An arginine on a loop beside a patch of helices is the landmark of this site on the target, an XRE family transcriptional regulator from Pseudomonadota. The binder is a 118-residue nanobody, numbered sequentially rather than by an antibody scheme. All structures and binding effects here are computed, not measured.

Target sequence: MNLPPDQPPPAKLKLTPEERRARQADRLTTIRLRMAIGHELNARSITTPAAIGEALGMPAAEATSLLTRRQWREGDVARLKAAAARLGLQVPPMAGVEVHLRPD

Starting nanobody: QVQLVESGGGLVQPGGSLRLSCAASGFTISDYYMTWVRQAPGKGPEWIAVILDEDLSLRTDSTKGRFTISRDNAKNTLYLQMTSLKPEDTALYYCAKSEFIFLFDKYRGPGTQVTVSS

Predicted starting complex, target first:
Amino acid sequence: MNLPPDQPPPAKLKLTPEERRARQADRLTTIRLRMAIGHELNARSITTPAAIGEALGMPAAEATSLLTRRQWREGDVARLKAAAARLGLQVPPMAGVEVHLRPD
Amino acid sequence: QVQLVESGGGLVQPGGSLRLSCAASGFTISDYYMTWVRQAPGKGPEWIAVILDEDLSLRTDSTKGRFTISRDNAKNTLYLQMTSLKPEDTALYYCAKSEFIFLFDKYRGPGTQVTVSS
């Protein structure tokens, strides 16, 4: 009989530290893309859900959800990049803005 | 109906601290981009900070890290903790519910005045 008990490895509920960092990087990227897209839509006076959907080439509800979603979802970065490209955008720098991460 | 009511402003000496509150009703603040904006006399609105998630916020670097946005979801209340206040921080401070970061305060409160003066 082993005198010291086997300790299971720490349970991963959902995310490793590397996965958490990658999701944070994706969240920051989606924020930059959403800001750029929102700024451009406003500059073109495209502010209704129907007009936004037409401008982004997707149904109005899908476009609105993509632009305002706060939860991480896989594939959002790619979809936001495609939306930005359809508007002719590159992601602008976030000049004068400080990102503040709070401890979990 | 969406309603935002700010409080906690007042007269404070340079170097002092204030905590502003924004009580929200008619919606759940954790579902939206909630921001603080200030407007000094004779100037346009200046965006201060936005809370994006429990562990993530953006803030203007013009305040040099002296202001911190936070929220209490159980009270449906947004906060701005202000420290090391300076006369140039004198302004009307208001919170806003926004669909797009940086822009378009569709719903905002009437604001709370902060005056920093000796």

That arginine is target R70, and the binder's CDR1 and L52 meet it in the starting model. The binder stretch from D55 to D61 pairs backbone to backbone with target G96 to R102, a strand and its flanking residues, while CDR3 rests on the helices around target M35, G38 and L67. Each variant is built on the current lead, initially this starting design, and all edits are in the binder.

Making I51P/D53E/S57K in CDR2 with F100Y in CDR3 decreases predicted affinity. In the lead, D53 forms a salt bridge with target R27, S57 pairs with the backbone of target H100, and F100 lies against target G38 and L67. I51 has no lasting contact. The variant cannot be placed reliably, so its contacts are unknown. Proline might distort the strand leading into CDR2, but no single edit can be blamed.

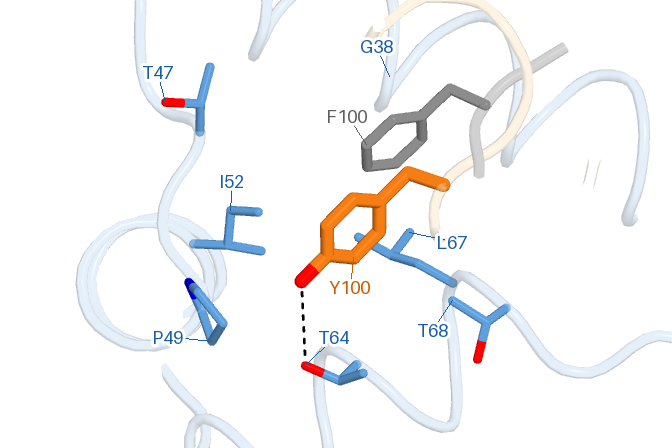
F100Y, with the old side chain gray, the new one orange and target residues blue, including G38, I52, L67 and T68. These views use one predicted model apiece and draw its polar contacts as dashes; the text goes by what most predictions agree on, which may be fewer bonds.

The model suggests that D53T/L56W/L58Y/R59G, all in CDR2, hinders recognition of the target. These edits remove the charges that pair with target R27 and E98, and put large rings where L56 meets target L28 and L101 and where L58 meets target V97 and V99. Again no dependable complex emerges, so lost salt bridges and crowding are only plausible causes.

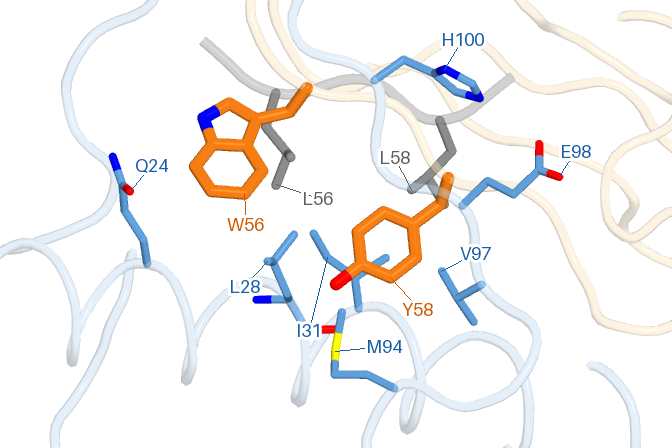
L58Y and L56W near target L28, I31, V97 and H100.

The likely effect of S57T in CDR2 is that binding gets neither stronger nor weaker. Both residues hydrogen-bond to target H100 through the main chain, which presumably makes the extra methyl unimportant. Binder Y32 loses its backbone bond to target R70 at no evident cost, and the starting design remains the lead.

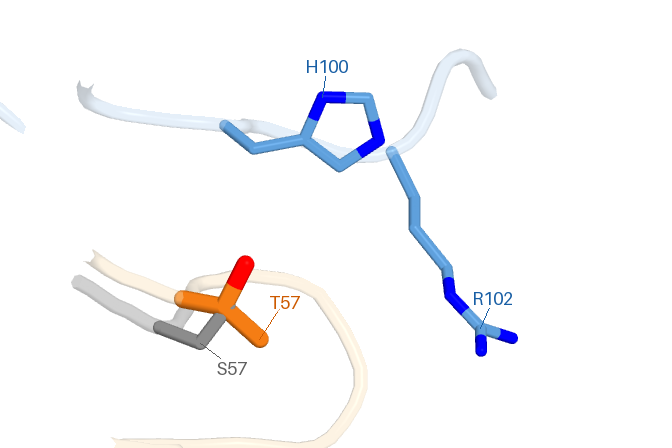
S57T beside target H100 and R102.

Compared with the current lead, the CDR2 variant L52V is predicted to bind better. Leucine touches target I31 and makes a backbone hydrogen bond to target R70, whereas valine packs against both. Binder Y33 gains a hydrogen bond to the backbone of target R69 and binder L58 reaches target I31, although Y32 loses its bond to R70. The shorter side chain may let its neighbours settle closer. L52V is carried forward.

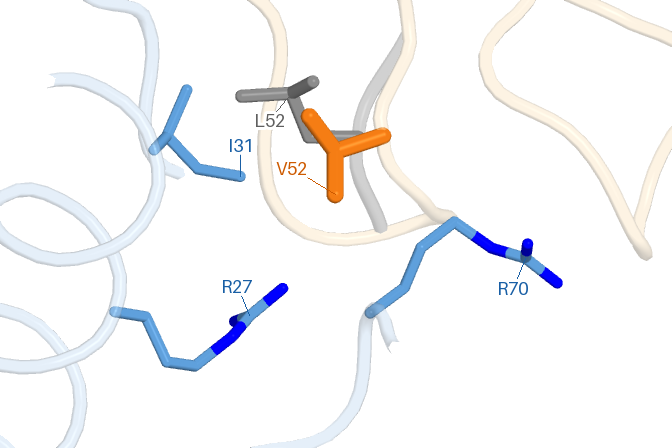
L52V among target R27, I31 and R70.

For S57T/E99K/I101L/L103H, spanning CDR2 and CDR3, the binding prediction is favorable. T57 keeps the backbone pairing. K99 rests against target T68, which glutamate only grazed, and binder L101 adds target R34 to the I31 and M35 contacts of isoleucine. H103 retains leucine's packing on target G38, L41 and N42, reaches T47, and hydrogen-bonds to the backbone of I46, which a leucine side chain cannot do. Elsewhere, binder Y32 regains its bond, and D55 picks up a salt bridge to target R27 and contact with target L101. The credit cannot be divided, and all four edits enter the lead.

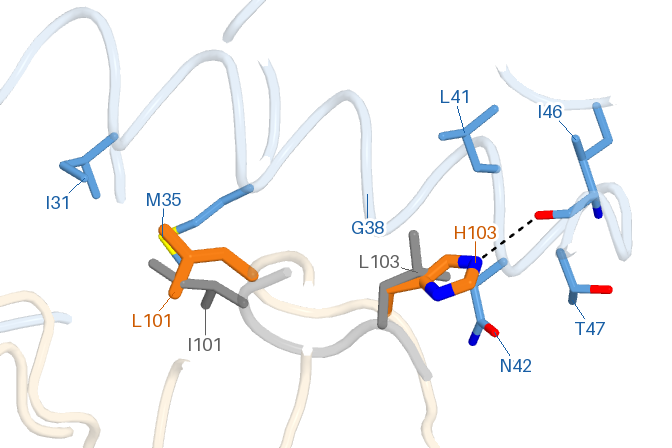
I101L and L103H with target I31, M35, N42, I46 and T47.

L101P in CDR3 is expected to make the binder inferior to the current lead. Proline still touches target R34 and M35 but gives up I31, and the contacts just gained by binder Y32 and D55 disappear. Its short, constrained ring probably covers the helix less well and may shift the loop. Leucine stays.

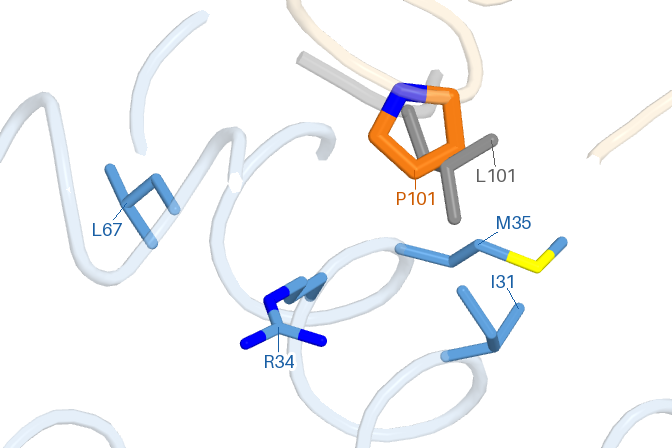
L101P facing target I31, R34, M35 and L67.

Within CDR2, the reversion V52L lowers predicted affinity. Both side chains touch target I31, but leucine now lacks the backbone bond to target R70 that valine makes in this lead. That bond belonged to leucine in the earlier comparison, so it cannot explain why valine wins both times. A better fit for the smaller residue is the more consistent inference.

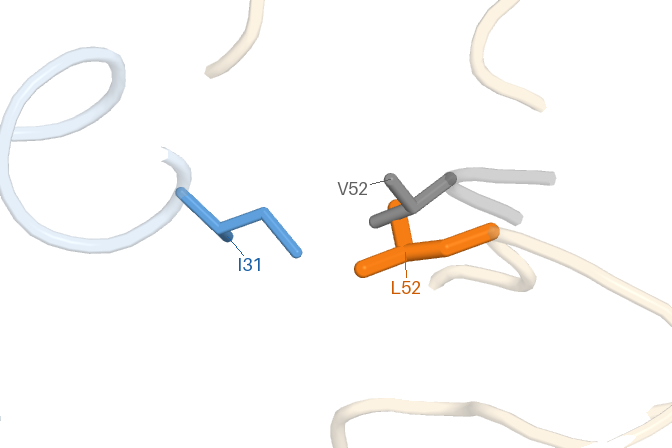
V52L next to target I31.

Modelling suggests that F100I in CDR3 greatly enhances recognition of the target. Phenylalanine in the current lead spreads over target I52, T64, L67 and T68, while isoleucine touches only L67 and T68. Those contacts do not explain so large a gain, though a compact aliphatic group may sit here with less strain than a ring. F100I joins the lead.

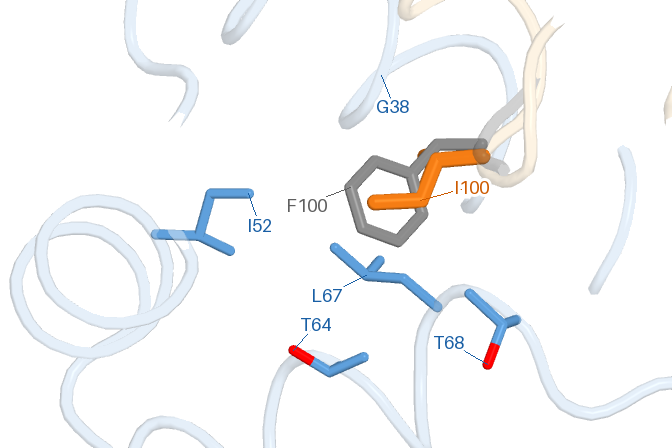
F100I with target I52, T64, L67 and T68.

With V52I/T57S/K99E/H103L, across CDR2 and CDR3, predicted binding gets weaker. Binder I52 still meets target I31, S57 keeps its backbone bond, and position 99 only brushes the target with either charge. The clearest change is at 103, where leucine holds target L41 and N42 but loses G38, T47 and the hydrogen bond to I46. Binder L101 also leaves target R34. This fits a useful role for histidine without isolating it, and the lead is unchanged.

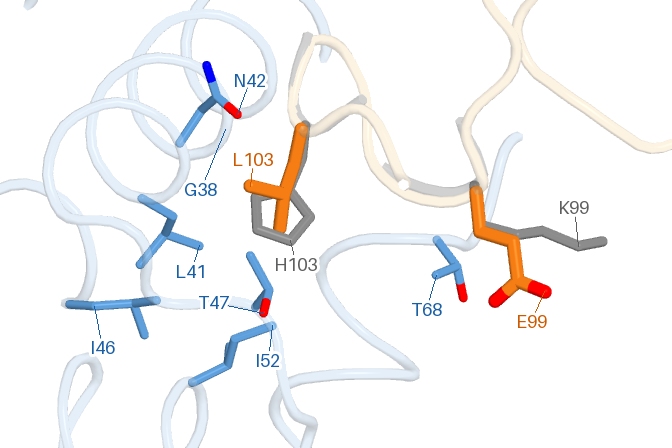
H103L and K99E near target L41, N42, I46, T47 and T68.

Set against the current lead, the CDR2 variant L56F is computed to bind worse. The ring keeps leucine's contacts with target R27, L28 and L101 and adds I31. Binder L58 also reaches target I31, while binder R59 trades its packing on target E98 for packing and a hydrogen bond at target H100. The extra bulk may disturb the fit between helix and strand, so touching more of the target is no guarantee of improvement.

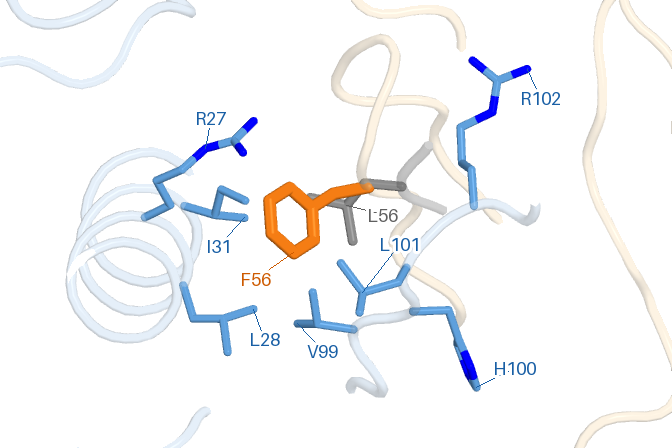
L56F among target R27, L28, I31 and L101.

The binding prediction for F102P in CDR3 is strongly unfavorable. Phenylalanine lies on target M35 and H39, and proline touches both plus G38, while binder L101 gains target I31. The losses appear next door, where binder H103 lets go of target G38 and L41 and its bond to I46. Proline probably bends the loop away from that arrangement, besides offering much less surface than an aromatic ring.

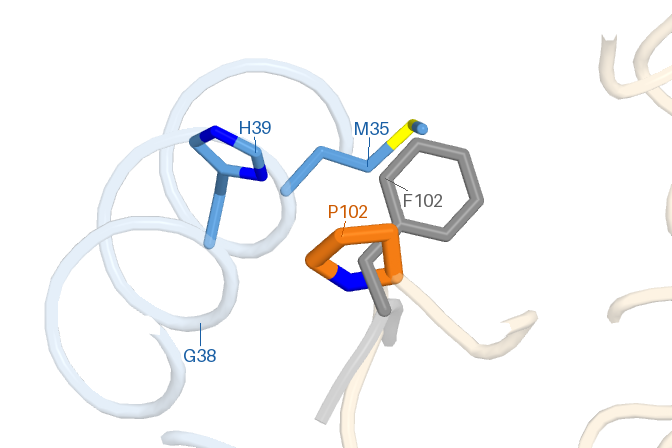
F102P against target M35, G38 and H39.

In predicted binding, E54D in CDR2 leaves the binder on par with the current lead. Glutamate only skims target R102, and the shorter aspartate makes no persistent contact, so there seems little to lose. Binder R59 gains packing and a hydrogen bond at target H100 without evident benefit. The lead keeps E54.

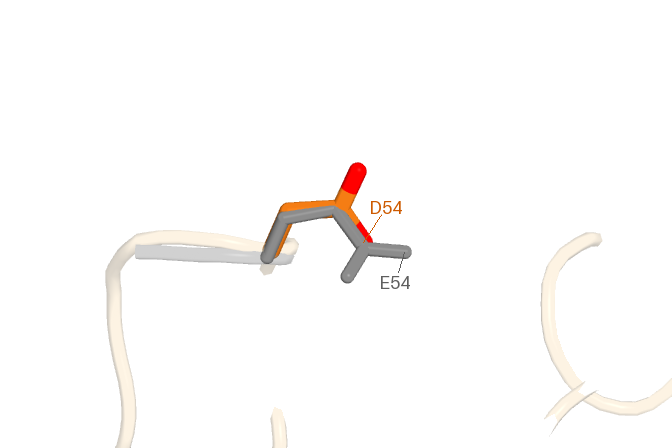
E54D, with no target residue near enough to draw.

The CDR2 edit T57R does not appreciably alter modelled affinity. The backbone bond to target H100 survives, although arginine brings a like charge near target R102, and binder R59 again engages H100. Serine, threonine and arginine fare alike here, as one would expect of a position that works through its main chain. T57 is retained.

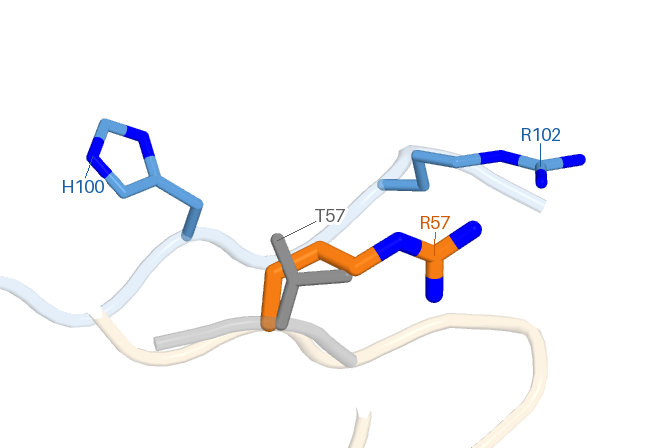
T57R alongside target H100 and R102.

The model suggests that R59K in CDR2 has no real effect on recognition. Lysine preserves the backbone bond and packing with target E98 and also touches target H100, but the salt bridge to E98 is gone. That charge pair therefore looks dispensable, at least with lysine in place. R59 stays in the lead.

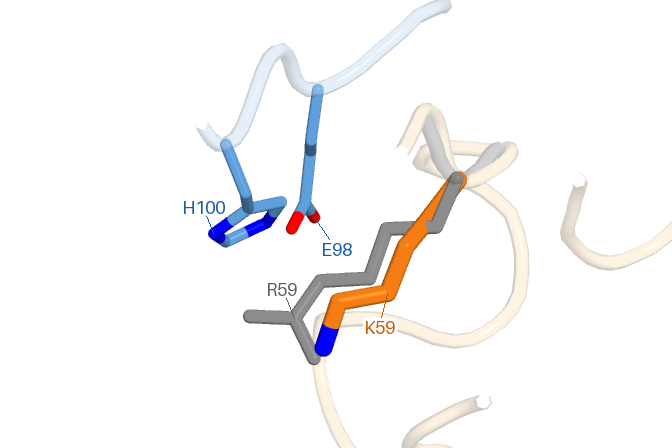
R59K with target E98 and H100.

The expected effect of T57E/I100H/L101D/H103D, in CDR2 and CDR3, is much weaker binding. In the lead, T57 pairs with the target strand, I100 covers target L67 and T68, L101 lies on target R34 and M35, and H103 sits by target L41 and I46. The variant has no trustworthy placement to compare. Burying carboxylates and polar groups on a largely nonpolar surface is costly, which is a reasonable but unproven explanation.

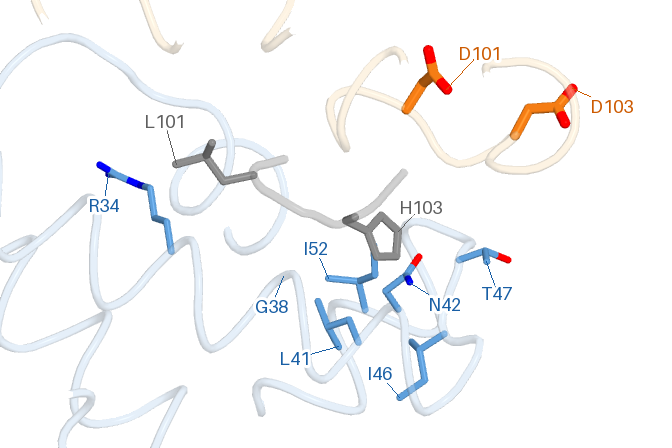
H103D and L101D, with the variant laid onto the earlier design's pose, near target R34, L41, N42 and I46.

Compared with the current lead, L56F/L58Y/F102W/F104Y, in CDR2 and CDR3, is predicted to bind far worse. F56 leaves target L101 and adds Q24 and I31. Y58 abandons target M35, V97 and V99 for L28, I31 and a hydrogen bond to R32. W102 moves to target R34, G38 and L67, and Y104 takes over the vacated M35 and H39, bonding to H39 where F104 had a backbone bond to target N42. Binder W47 loses target V97, and D55 loses its bonds to target R27 and R102. Together, the larger side chains seem to push the binder into a different pose, partly off the strand.

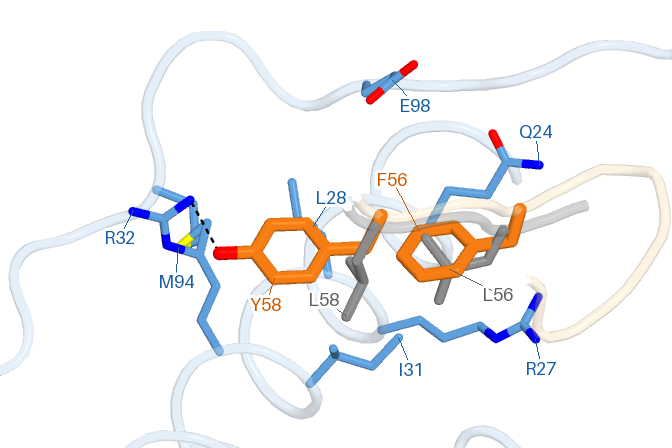
L56F and L58Y, with the old binder laid onto the new pose, near target Q24, L28, I31 and R32.

The best design overall carries L52V/S57T/E99K/F100I/I101L/L103H. It has a confidently modelled interface and is predicted to bind far better than the start.

Final nanobody: QVQLVESGGGLVQPGGSLRLSCAASGFTISDYYMTWVRQAPGKGPEWIAVIVDEDLTLRTDSTKGRFTISRDNAKNTLYLQMTSLKPEDTALYYCAKSKILFHFDKYRGPGTQVTVSS

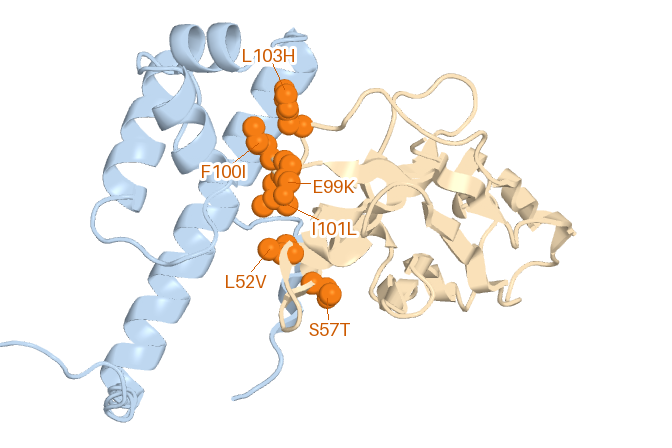
The final complex, with the target pale blue, the binder pale orange and side chains that differ from the start as orange spheres.

Against this target, the predictions favor a binder that pairs with the strand while covering the neighbouring helices. Binder positions 55, 57, 59 and 61 supply the backbone pairing, with some side-chain freedom at 57 and 59. The best design keeps aspartates at 53 and 55 facing target R27, leucines at 56 and 58 bridging helix and strand, Y33 on target R70 and framework W47 on target V97.

The clearest single preferences are for compact, branched hydrophobic residues: valine at binder 52 against target I31, and above all isoleucine at binder 100 against target L67 and T68. Leucine at 101 and phenylalanine at 102 suit the surface around target M35. Histidine at 103 offers both packing and a hydrogen bond to target I46, though its support comes only from combined edits.

The predictions argue against proline at binder 101 or 102 and phenylalanine at 56. Less directly, they also discourage several enlarged aromatics at once, and acidic residues where CDR3 meets the helices.